# Designing a minibinder against a DUF6841 domain-containing protein

The target was a bacterial DUF6841 domain-containing protein.

Target sequence: MTTEAELAAWVREYSDHFGFSYHAKDPTMMRPYCHVPALGIGGGQVNLISTVEQSDARWAAAHAGLPDDYDHSVLHTVDVTFTSPTAAYVTVNCGRYNKAGEEYVNFDASYVVAQVEEGWRITAWIGHR

Starting binder: MREMSPIEVLFRAAESTLSEAAEAFRARRERSGDGDSSRKGEFMEEAIEDIIEAIEELRRELQ

In silico complex, binder last:
Amino acid sequence: MTTEAELAAWVREYSDHFGFSYHAKDPTMMRPYCHVPALGIGGGQVNLISTVEQSDARWAAAHAGLPDDYDHSVLHTVDVTFTSPTAAYVTVNCGRYNKAGEEYVNFDASYVVAQVEEGWRITAWIGHR
Amino acid sequence: MREMSPIEVLFRAAESTLSEAAEAFRARRERSGDGDSSRKGEFMEEAIEDIIEAIEELRRELQ
Repeated sequence: MTTEAELAAWVREYSDHFGFSYHAKDPTMMRPYCHVPALGIGGGQVNLISTVEQSDARWAAAHAGLPDDYDHSVLHTVDVTFTSPTAAYVTVNCGRYNKAGEEYVNFDASYVVAQVEEGWRITAWIGHR
Repeated sequence: MREMSPIEVLFRAAESTLSEAAEAFRARRERSGDGDSSRKGEFMEEAIEDIIEAIEELRRELQ
């Protein structure tokens, strides 16, 4: 049974991997964190991610949207709410830092996560604006 | 007897988790007994309810 602390650590690992995947120029590094199918939610819209190829493309687009001097992300807070032993709603506050060490953006996000046979996976990404 | 597609499974699981999370945030707010300290919980409840509505709208479009 996964504890709150263990799941929070996994979510922080996910956040670190976003940075690693950007610097490696390899969006497929995100696959161990992502369920397919999955939902991307934000801006009043829900988008369906139906295939691994669509998932990879979404990460590639996220990389392309980062400033040239992006360095890493930090999750300042991770709030885990288990809804069953294998499902949770997670809310985070994320700061993104540039190579000069400045936090240039701060935002809240939420994730629907589920434990499947291979481990935990994010099934929905929720941007709160 | 149709088996559910992976997409139908996703919608049901996501909505179930979201609904349970909204209930958990409501319970946290009620336990605090403090309307001001429950502002984050209230925001999360409202956000989740809007999200469930949006998911159901997408589901209807896909039927």

None of these binders was made or assayed, so every structure and binding effect described here is a prediction.

## The first helix and the target's strands and P37 loop

With A24V, the binder was expected to bind about as tightly as the starting design. Alanine, in the binder's first helix, had only grazed target T81, and the larger valine rested against it. Binder L10 also reached target T123, but binder R28 lost its salt bridge to target D79 and its hydrogen bond to T81. These gains and losses may have cancelled, and the starting sequence remained the working design.

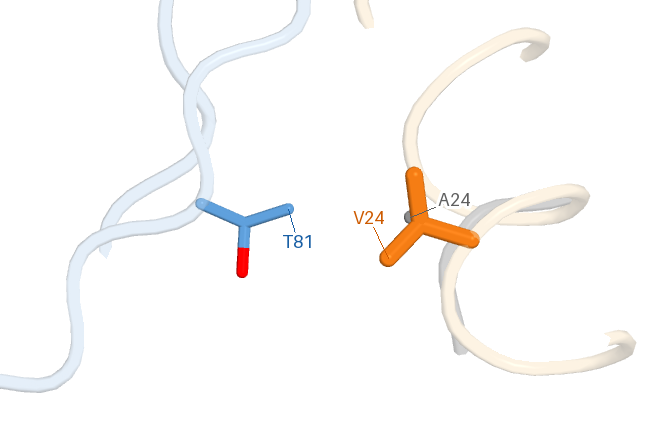
The A24V replacement beside target T81, with the old side chain in gray, the new one in orange and target residues in blue. Only one of the repeated predictions is pictured each time, with dashes for its possible hydrogen bonds; the description keeps to bonds found in a majority of the models.

In the variant combining I7T and L10V, the predicted bond with the target was far weaker than in the working design. Binder I7 had touched target P37 and L48, whereas threonine kept only L48. Binder L10 had spanned target P37, A38 and L39, whereas valine kept only P37. The R28 salt bridge also disappeared. Poorer coverage of this nonpolar patch was a plausible cause, but the variant could not separate the two replacements. Neither was kept.

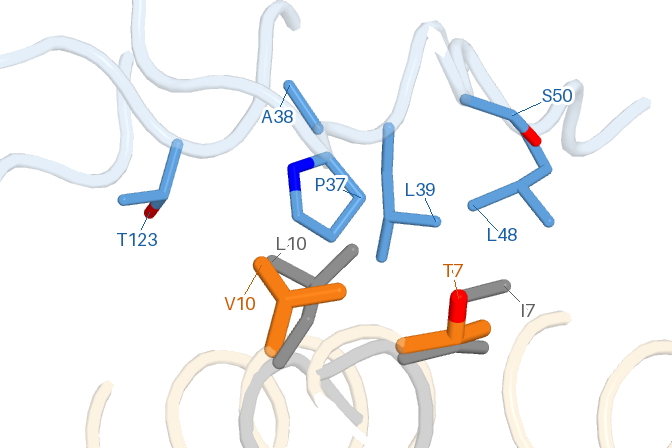
I7T and L10V with target P37, A38, L39, L48, S50 and T123.

With T17V in place, the binder was predicted to underperform the working design by a wide margin. Threonine, midway along the first helix, had lain against target T83, A88 and V112. Valine, similar in shape but with a methyl in place of the hydroxyl, kept V112 and exchanged the others for Y89. That shift did not readily explain so large a loss. Threonine stayed.

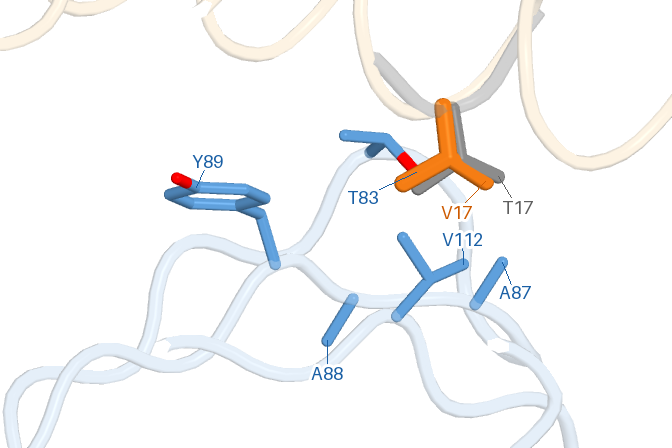
T17V among target T83, A87, A88, Y89 and V112.

With E20M, the binder was expected to hold the target about as tightly as before. Glutamate and methionine both leaned on target T83, suggesting that this contact needed the side chain's carbon atoms more than its charge. The working design was unchanged.

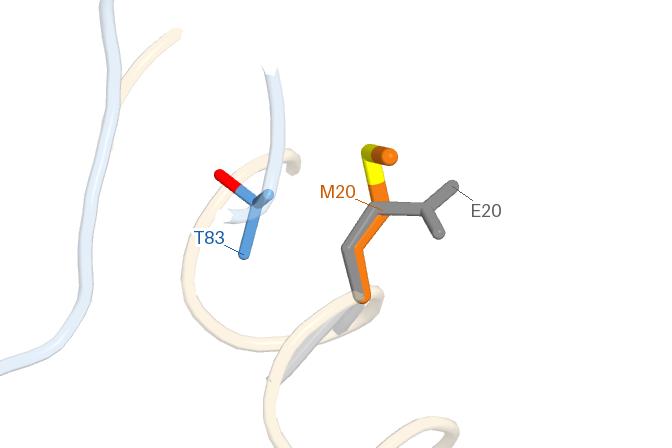
E20M next to target T83.

In the L10N variant, modelled binding was far weaker than in the working design. Leucine had covered target P37, A38 and L39, but with asparagine the binder could not be placed reliably, so no new contacts could be read. A polar amide probably suited this patch poorly, since burying it means shedding water without an assured hydrogen-bond partner. The variant was dropped.

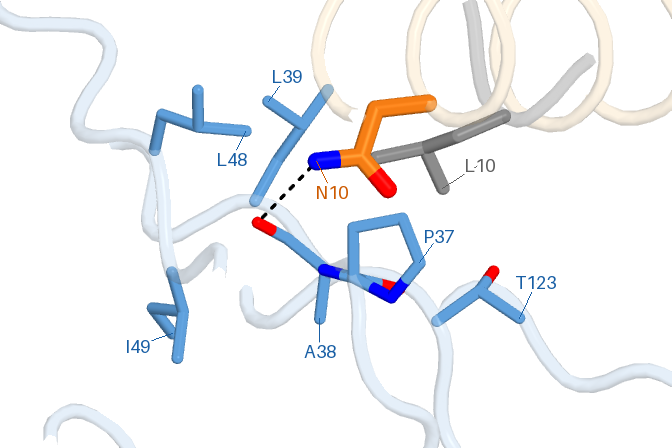
L10N with target P37, A38, L39, L48, I49 and T123.

With L10V alone, the binder was predicted to fall far short of the working design. Valine again touched target P37 without reaching A38 or L39. Shortening this side chain was thus enough for a large loss even with binder I7 intact. In this design, position 10 seemed to need reach as well as nonpolar character, and leucine was retained.

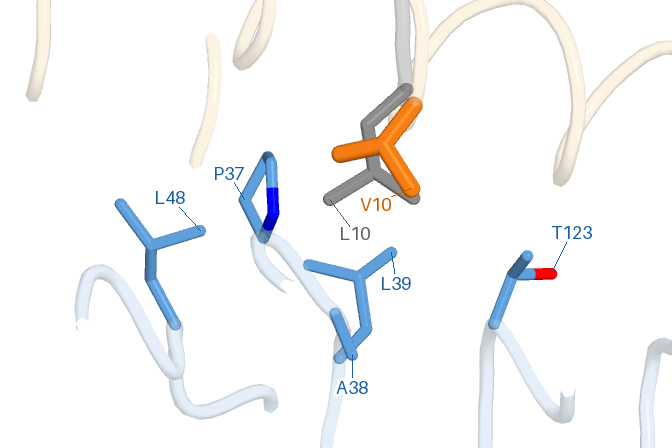
L10V with target P37, A38, L39, L48 and T123.

With L10V and A54S together, the binder was expected to bind much less tightly. Valine once more met only target P37, while position 54, in the binder's second helix, skimmed target V46 as either alanine or serine. Since L10V alone had caused a large drop, the result said little about serine except that it offered no rescue. Both were discarded.

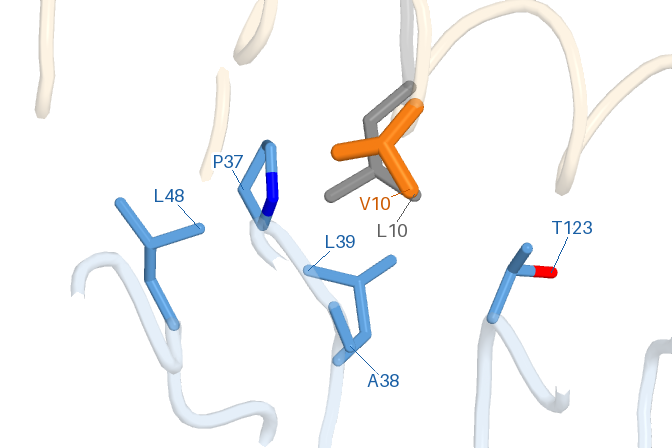
L10V in the variant also carrying A54S, shown with target P37, A38, L39, L48 and T123.

In the P6M variant, the computed bond with the target was far weaker than in the working design. Both residues touched target P37, so the contacts did not account for the result. Proline restricts the backbone and often suits the start of a helix, and flexible methionine may have removed that support. P6 was kept.

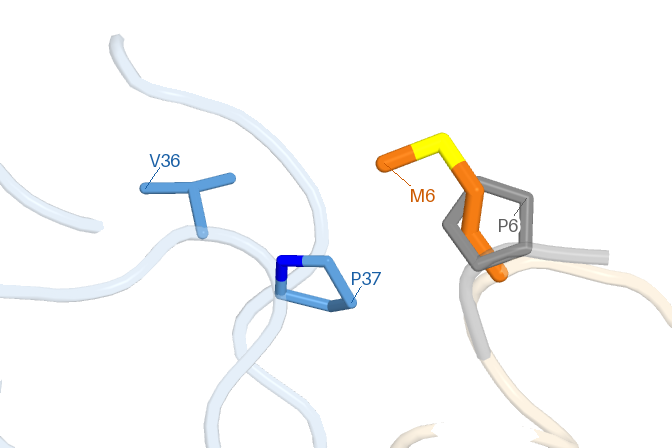
P6M beside target V36 and P37.

## The surface around target L39, V46 and H128

With A14I in place, the binder was predicted to outperform the working design. Alanine, one helical turn beyond binder L10, had scarcely reached target L39 and V112. Isoleucine fitted against both and extended to target T123 and A124. Binder L10 gained T123 as well, although binder P6 lost target P37. The larger nonpolar side chain probably filled space that alanine had left open against the strands. This variant became the working design.

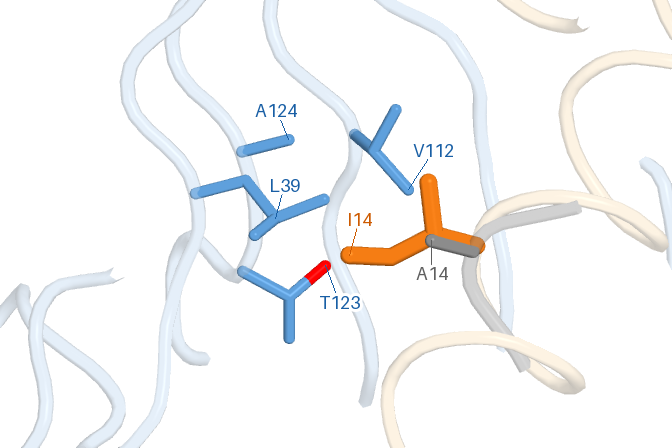
A14I among target L39, V112, T123 and A124.

With I55V, the binder was expected to bind more tightly still. Isoleucine, in the second helix, had contacted target L39, I41 and V46. Valine kept L39 and V46 but gave up I41, and binder I14 lost target A124. Lost contacts did not explain a gain, though the smaller side chain may have let the helix settle more comfortably. I55V was carried forward alongside A14I.

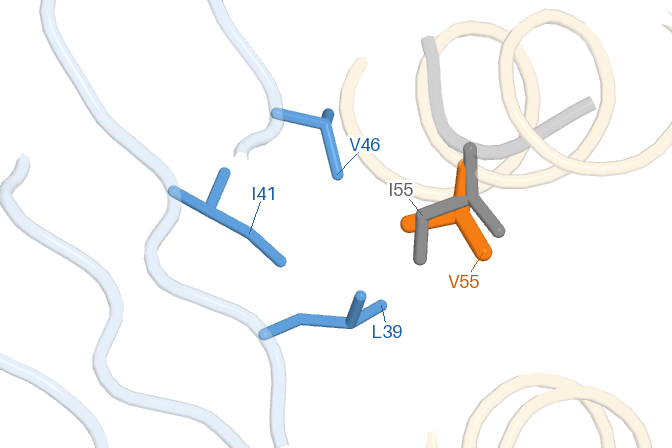
I55V facing target L39, I41 and V46.

In the variant with G41Y and A47I, the predicted bond with the target was stronger than in the working design. Binder position 41 made no consistent target contact as glycine or tyrosine. At binder position 47, alanine had just brushed the target's loop residue H128, and isoleucine lay against it. Binder P6 also regained target P37, and binder R28 added a close contact with target T81.

Isoleucine offered more nonpolar surface to the histidine, while replacing glycine could have steadied the second helix. Neither replacement was tried alone, so the credit could not be divided. Both entered the working design.

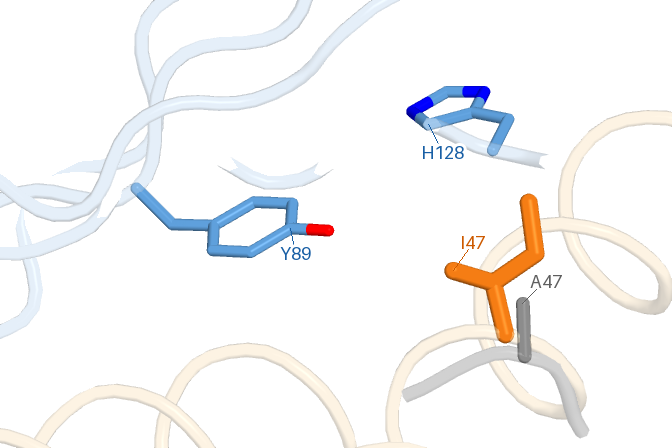
A47I in the variant also carrying G41Y, shown with target Y89 and H128.

## Contacts across both helices

With T17V in this newer background, the binder was predicted to roughly match the working design. Threonine had touched target T83 and V112, while valine touched Y89 and V112, and binder L18 lost V112. The same replacement had been very costly in the starting design. The accumulated changes may have made the interface more forgiving, but valine brought no advantage and was not adopted.

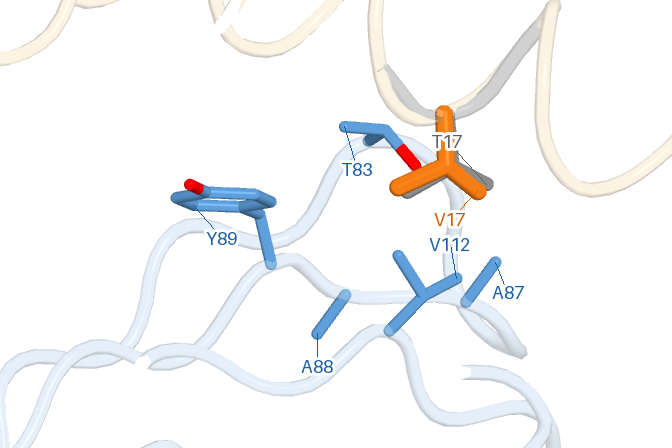
T17V with target T83, A87, A88, Y89 and V112.

With A54V, the binder was expected to bind about as tightly as the working design. Valine turned alanine's glancing contact with target V46 into a fuller one. Binder V55 and L58 already touched V46, so further coverage may have had little to add. Alanine remained.

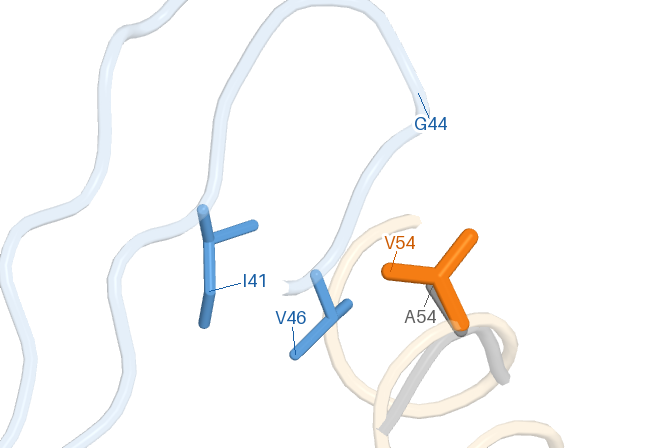
A54V near target I41, G44 and V46.

In the I7V variant, modelled binding was about as strong as in the working design. Valine preserved isoleucine's contacts with target P37 and L48, so a somewhat smaller nonpolar side chain appeared sufficient here. The replacement was not carried forward.

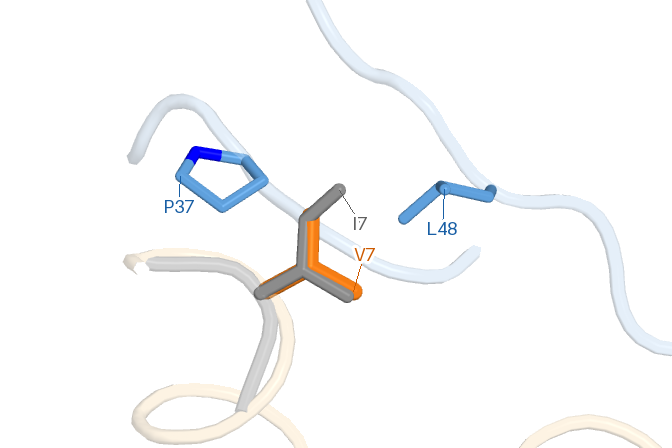
I7V beside target P37 and L48.

With R12A and F43Y in place, the binder was predicted to perform on a par with the working design. Binder position 12 had no lasting target contact before or after, and both aromatic residues at position 43 only grazed target H128. The neutral result fitted their marginal place in the interface, and neither was adopted.

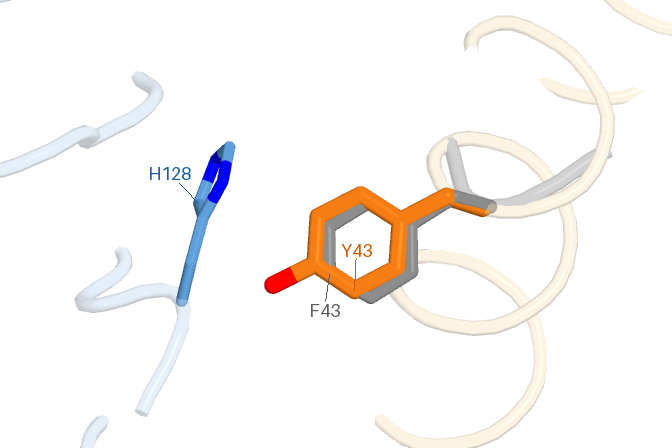
F43Y in the variant also carrying R12A, shown with target H128.

With L10V and E20L, the binder was expected to bind about as tightly as the working design. Leucine at position 10 had touched target P37, A38, L39 and T123, and valine kept only P37 and T123. Leucine at position 20 preserved glutamate's contact with target T83, while binder I14 picked up target V112 and A124.

Every earlier variant containing L10V had fared far worse than its parent. Here I14 may have compensated for the shorter neighbor, but a contribution from E20L or the other accumulated replacements could not be excluded. The working design stood.

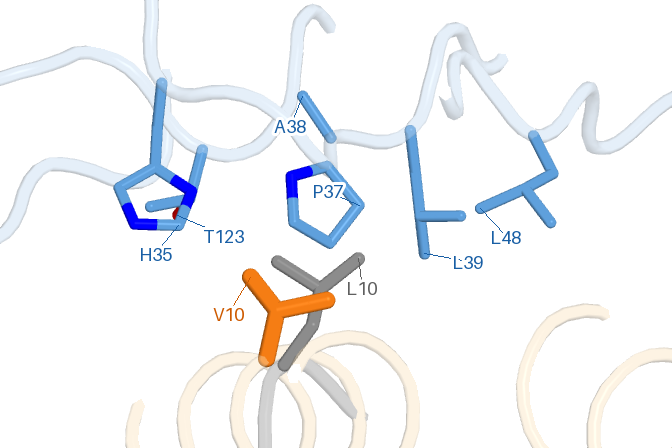
L10V in the variant also carrying E20L, shown with target H35, P37, A38, L39, L48 and T123.

## The complex and the target's preferences

The best design carried A14I, G41Y, A47I and I55V. It was predicted to bind far better than the starting design, and its interface was modelled with confidence.

Final binder: MREMSPIEVLFRAIESTLSEAAEAFRARRERSGDGDSSRKYEFMEEIIEDIIEAVEELRRELQ

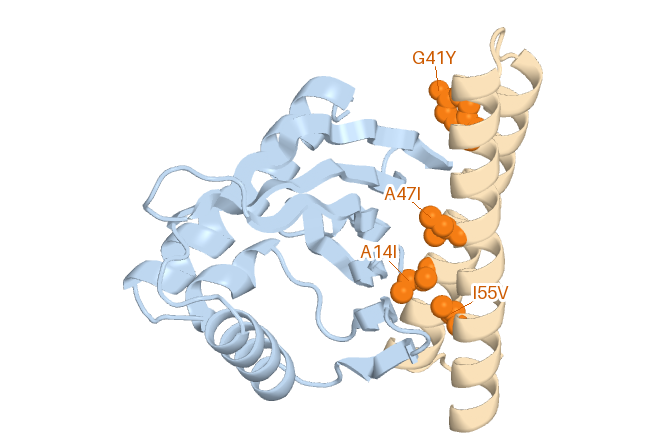
The final complex, with the target in pale blue, the binder in pale orange and the side chains that differ from the start as orange spheres.

The predictions favored a largely nonpolar face across both binder helices. In the first, that meant proline at 6, isoleucine or valine at 7 and leucine at 10 around target P37, with L10, F11 and a bulky I14 covering target L39. Threonine was the safer choice at 17, while position 20 accepted glutamate or methionine. Binder L18, A21, F25 and I48 surrounded target Y89, and binder R28 paired with target D79 and T81, though none of these binder positions was varied.

In the second helix, the predictions favored valine over isoleucine at 55, facing target L39 and V46, and isoleucine at 47 against target H128 when accompanied by tyrosine at 41. Binder M44, I51 and L58 completed the face. Extra bulk at 24 or 54 brought no predicted gain. The replacements to avoid were methionine at 6 and asparagine at 10, while valine at 10 or 17 was risky, having been tolerated only after other positions had changed.